# Designing a nanobody against YjhB

How can a nanobody grip a loop that mixes greasy side chains, acidic groups and exposed backbone? That is the problem posed by this site on the ADP-ribose pyrophosphatase YjhB, a NUDIX enzyme. The structures and binding outcomes here are computed, not measured.

Target: MSVDPRVDPAVSCVFVCHDDAGRVLLARRGAGARDEPGTWDTGAGALEHGESFADAVRREVREEYTAAALDVQTIGVRNILRSGSHWVAVVNAVRVDPAAVAIGEPHKFDELGWFALDALPSPLHSQLPATIELFRAAAR

Starting nanobody: QVQLQESGGGLVQAGGSLRLSCAASGSTVRNNPTTWYRQAPGKQREWVATMFVDRPPEYASSVEGRFTLSRDNAKNTVYLQMNSLKPEDTAVYYCNLAVGLRKYWGQGTQVTVSS

Backbone model:
């Protein structure tokens, strides 16, 4: 871990994986999650030194979901200040092949699921509604 | 049908060692990641270690250097070698196998470390 968000702002690449047919991939956060275990959210990973946003997303989607990122589009940036931490979240829409998707990091996630935007699961991570709003806006 | 069976738990004195086994059927440990968790009475389940398919295993900081994962693909089994055990390692240890979009769990094996 190269940057500690409790000391300096850290950059997270958030990825909204979608099938380009109206569904998004969400993960149910595991018992060891940093916060809000049992809630559904997208994936995310810290930007590493020397990576472009697209390269970080490709790496993280492969690691977390075993899938190739077939198309990566940055759709917004969020400045997130929480309880002693500061994240800059670069939010990306990412097309993936649903057949390739599996749990790649079982220590982070208990379950993956595909959901239509009007039929999201419950409960949601507190940050997911804002992420989904960016995704909806980009799809217009 | 994916099934998992943990074994190898027991009572051991502090400083001792145990090896836990997680034997799988219905899917393979070669192609699917295996994770160990533990749960002490009155506490939340805690991640211990993950055996990945194509990259080095990872360990919780509380066990790193003391616990080691290994895999025997012919026996379809993942092992957790636990050395230098401490009373705070006392817990029920669970393994799971992640296949596709979900995880499959064993029933757990008790590890008790006496001082």
């Amino acid at each position: 871990m190269s940057v500690d968000p409790r000391v300096d702002p850290a950059v997270s690449c958030v990825f909204v994986c979608h099938d380009d047919a109206g569904r998004v991939l969400l993960a149910r956060r595991g018992a060891g999650a940093r916060d809000e275990p049992g809630t559904w959210d997208t994936g995310a990973g810290a930007l590493e030194h020397g990576e472009s946003f697209a390269d970080a997303v490709r790496r993280e989607v492969r690691e977390e979901y075993t899938a190739a990122a077939l198309d990566v589009q940055t759709i917004g940036v969020r400045n997130i200040l929480r309880s002693g931490s500061h994240w800059v979240a670069v939010v990306n829409a990412v097309r993936v092949d649903p057949a390739a998707v599996a749990i790649g990091e079982p220590h982070k996630f208990d379950e993956l699921g595909w959901f239509a935007l009007d039929a999201l699961p419950s409960p949601l991570h507190s940050q997911l509604p804002a992420t989904i709003e960016l995704f909806r806006a980009a799809a217009r | 049908q994916v099934q998992l069976q943990e074994s190898g738990g027991g009572l051991v004195q502090a400083g001792g060692s145990l090896r836990l086994s997680c034997a799988a059927s219905g899917s393979t440990v070669r192609n699917n990641p295996t994770t160990w968790y533990r749960q002490a009475p009155g506490k939340q389940r805690e991640w211990v270690a993950t055996m990945f398919v194509d990259r080095p295993p990872e360990y919780a900081s509380s066990v790193e250097g003391r616990f080691t994962l290994s895999r025997d693909n012919a026996k379809n089994t993942v092992y957790l070698q636990m050395n230098s055990l401490k009373p705070e390692d006392t817990a029920v240890y669970y393994c799971n196998l992640a296949v596709g979009l979900r995880k499959y769990w064993g029933q757990g094996t008790q590890v008790t470390v006496s001082s």

Numbering is sequential along each chain, not an antibody scheme, and residues belong to the nanobody unless marked as the target's. Initially, P33 and T50 rest on target P106, W47 and F52 meet target H107, and CDR3 runs along target I103, D110 and L112. Each candidate is built on and compared with the reference, the best design so far.

1. What does A98V/K103R do in CDR3? It is expected to hurt badly. A98 sat against target I103 and P106, while K103 bonded to the backbone of target P106 and F109 and paired with target D110. No reliable pose remains; either larger side chain may crowd the loop.

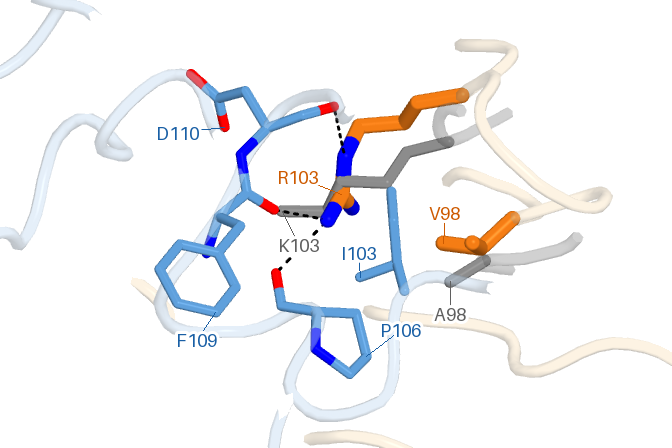
K103R and A98V near target I103, P106, F109 and D110, with old side chains gray, new ones orange and the target blue. Only one of the repeated predictions is pictured each time, with dashes for its possible hydrogen bonds; the text follows the consensus of the predictions, so the two can differ.

2. How does P33G/N96A/G100R/L101G fare? A large loss is expected. The glycines strip away side chains that touched target P106, V101 and L112, and arginine adds bulk where G100 bonded to target I103's backbone. N96 had no lasting contact. Lost packing and added flexibility could explain the uncertain placement.

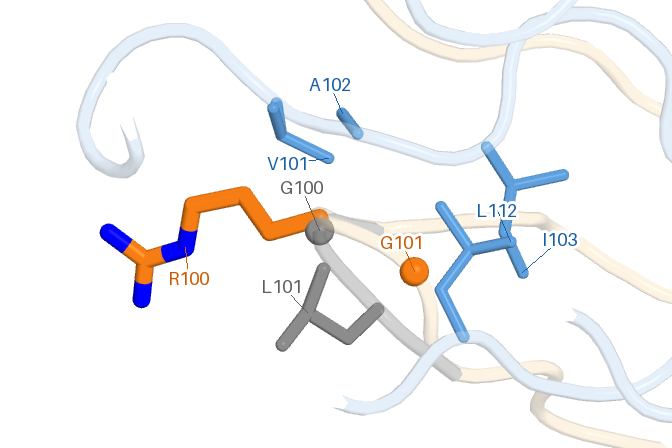
L101G and G100R near target V101, I103 and L112.

3. And T50S/R55E/A98I/K103R? This is expected to hurt greatly, leaving no trustworthy pose. R55E puts an acid where arginine formed a salt bridge with target E105, inviting repulsion. But T50 also shrinks beside target P106, and positions 98 and 103 grow again, so the cause stays open.

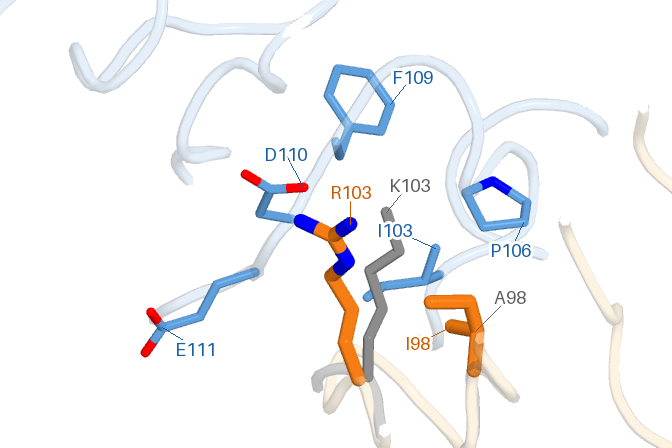
K103R and A98I near target I103, P106 and D110.

4. What follows from N32K/K103Q? It is expected to help, and becomes the reference. Q103 gives up the salt bridge to target D110, but bonds to that residue's backbone as well as those of target P106 and F109. An amide, able to donate and accept hydrogen bonds, plausibly suits exposed backbone. P33 gains target G104, while Y37 loses its bond to target P106. Position 32 stays off the interface, though it could contribute indirectly.

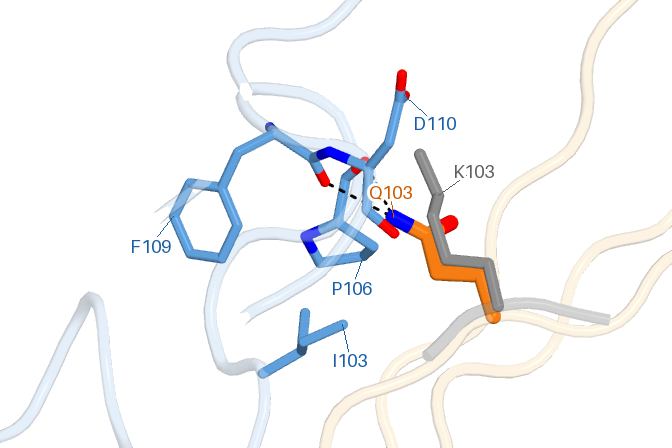
K103Q near target I103, P106, F109 and D110.

5. What about V29I/T34K/E58K/N96G? These replacements are expected to help and are carried forward. Their own contacts explain little: 29 and 34 make no stable ones, 58 still grazes target H107, and 96 loses a faint touch on target P106. Elsewhere, Y37 regains its bond to target P106 and meets target A31, R55 packs against target E63, and Q103 drops side-chain bonds to target F109 and D110. Added positive charge may complement the acidic target.

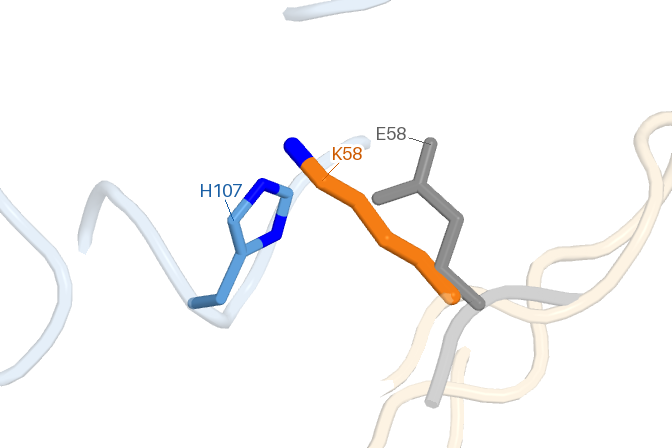
E58K beside target H107.

6. How does T50Q/F52W/R55K/A98S compare? It is expected to hurt severely, with no dependable pose. T50 lay against target P106, F52 against target E105 and H107, and A98 against target I103. Lysine keeps R55's charge but lacks the broad guanidinium group suited to engaging target E63 and E105 together. Any of these changes could spoil the fit.

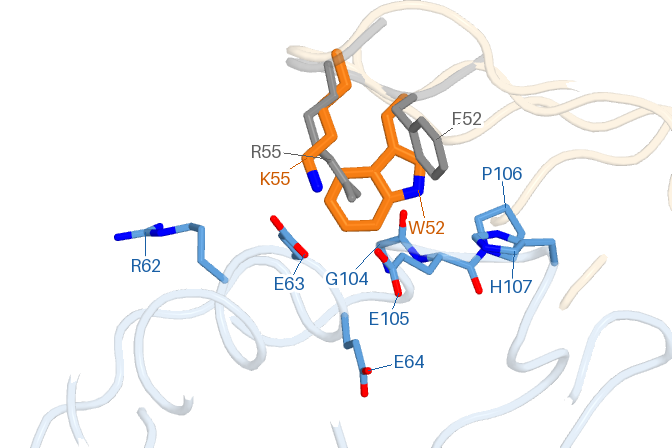
F52W and R55K near target E63, E105 and H107.

7. What happens with P33A/F52Y/A98V/L101P? Expect it to hurt heavily. Proline has no backbone NH, so it may break the pairing of L101 with target L112. The other replacements alter surfaces facing target I103 through H107, and the unresolved pose cannot separate their effects.

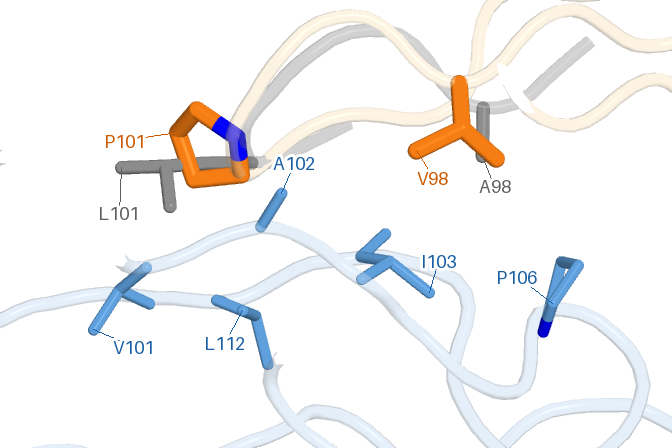
L101P and A98V near target V101, I103, P106 and L112.

8. Where does T50L/F52K/K58R/G100M land? It is expected to hurt greatly, despite new contacts. K52 forms a salt bridge with target E105, L50 adds target H107, M100 keeps the backbone bond to target I103, and R58 remains peripheral. However, F52's ring is gone, P33 leaves target G104, and R55 stops packing against target E63 and E105. The new charge pair apparently cannot repay those losses.

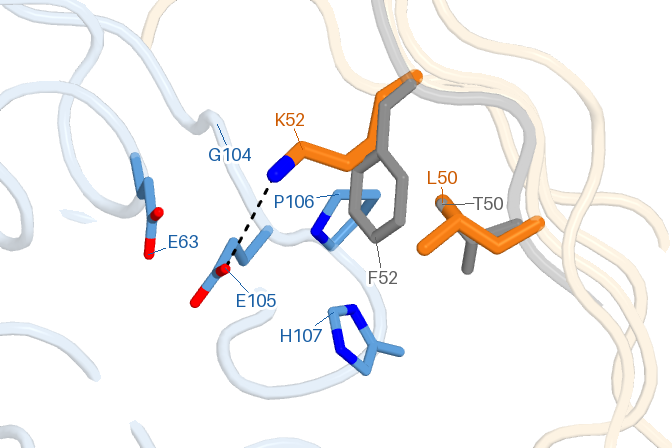
F52K and T50L near target E105, P106 and H107.

9. What is the effect of P33W/T50I? The pair is expected to hurt badly. Both original residues touched target P106, and P33 also met target G104. With larger side chains the nanobody finds no convincing position, perhaps for lack of room.

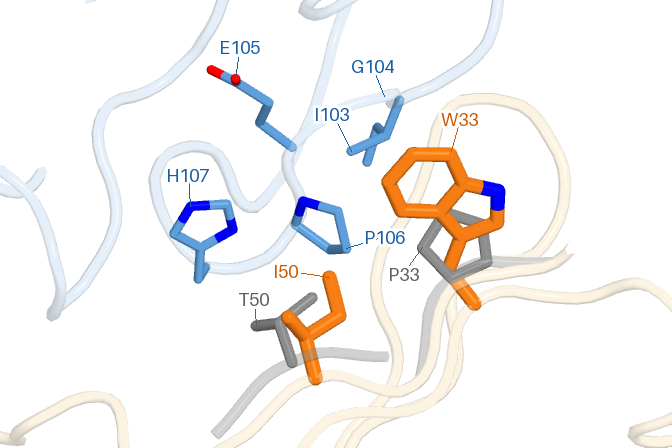
P33W and T50I near target G104, P106 and H107.

10. And L101G/Q103D? Again a steep loss is expected, and the pose becomes uncertain. Glycine removes the leucine lying against target V101 and L112. Aspartate replaces a hydrogen-bond donor with a negative charge beside target D110. Either could be responsible.

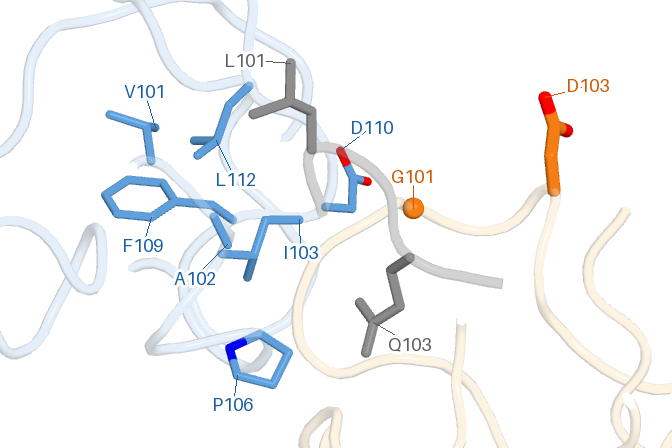
L101G and Q103D near target V101, D110 and L112.

11. How does P33M/F52W/L101E/R102M do? It is expected to hurt sharply, with no credible placement. Glutamate puts charge against the greasy target V101 and L112, while methionine removes a cation that skimmed target D110 and E111. Positions 33 and 52 also grow against the target loop, so blame cannot be assigned.

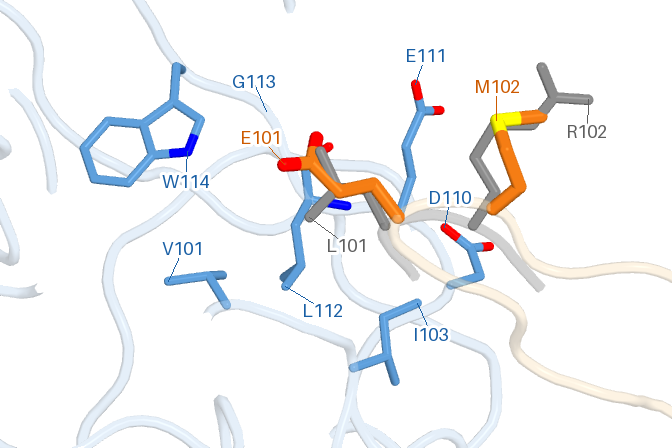
L101E and R102M near target V101, D110, E111 and L112.

12. What comes of I29V/K32N/F52L/Q103D? This set is expected to hurt greatly. Two replacements restore starting residues away from the interface. The others remove the ring against target H107 and bring an acid beside target D110, likelier reasons why no clear pose emerges.

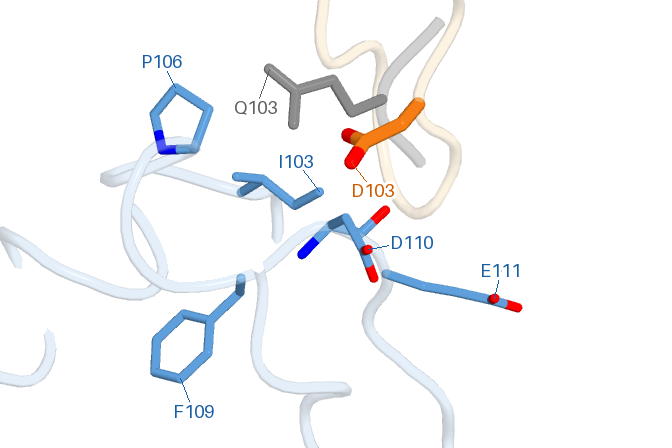
Q103D near target P106, F109 and D110.

13. What does T35I/K58Q change? It is expected to make little difference, so the reference stays. I35 packs against target P106 and H107, where threonine only brushed the former, and Q58 remains marginal. T50 gains a hydrogen bond to target H107, and Q103 one to target F109's backbone. Extra contacts need not improve predicted binding.

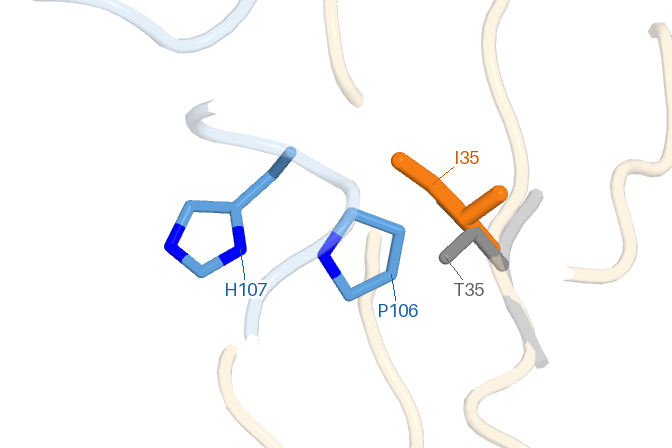
T35I beside target P106 and H107.

14. How about L101K/Q103R? It is expected to hurt badly. R103 keeps glutamine's contacts and adds a salt bridge to target D110. K101 holds on to target L112 but loses target V101, and R55 stops packing against target E105. Lost hydrophobic contact may outweigh the added bonds, including one from T50 to target H107, though arginine itself could be at fault.

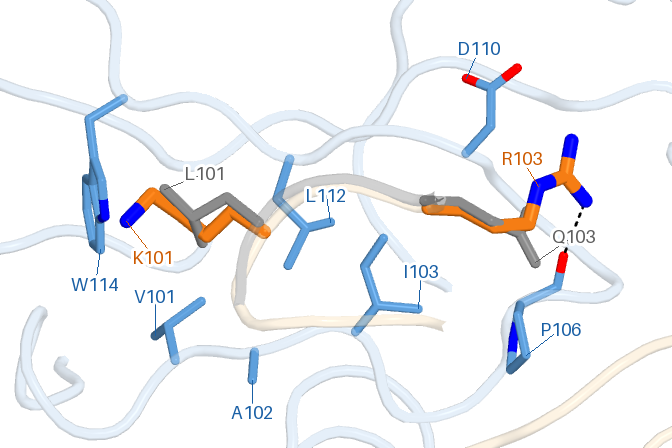
Q103R and L101K near target V101, D110 and L112.

15. What results from R55Y/K58G/A98L/G100S? A large drop is expected, without a well-defined pose. Tyrosine cannot reproduce R55's salt bridge to target E105, and glycine removes a charge near target H107. Positions 98 and 100 both grow beside target I103, possibly crowding it.

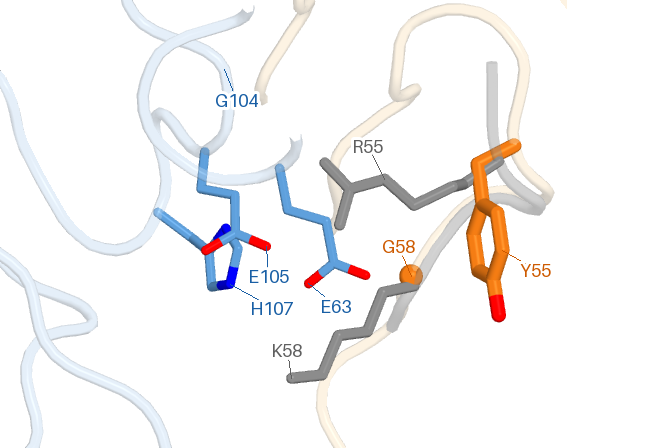
R55Y and K58G near target E63, E105 and H107.

The best design is candidate 5, carrying V29I/N32K/T34K/E58K/N96G/K103Q. It is predicted to bind far better than the start, with a confidently modelled interface.

Final nanobody: QVQLQESGGGLVQAGGSLRLSCAASGSTIRNKPKTWYRQAPGKQREWVATMFVDRPPKYASSVEGRFTLSRDNAKNTVYLQMNSLKPEDTAVYYCGLAVGLRQYWGQGTQVTVSS

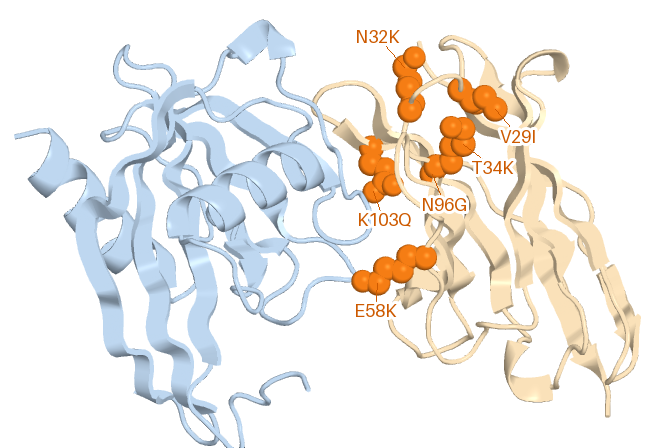
The final complex, with the target pale blue, the nanobody pale orange and side chains that differ from the start as orange spheres.

What does this target want? The predictions favor compact P33 and T50 against target P106, aromatic W47 and F52 against target H107, and R55 reaching target E63 and E105. Y37 and a neutral Q103 supply hydrogen bonds to target P106's backbone. In CDR3, they favor small A98 and G100 beside target I103, and a hydrophobic L101 against target V101 and L112, preserving the backbone pairing.

They argue against extra bulk at 33, 50 or 98, acids facing target E105 or D110, and trading packing for salt bridges. Because replacements always came in groups, each preference remains an inference.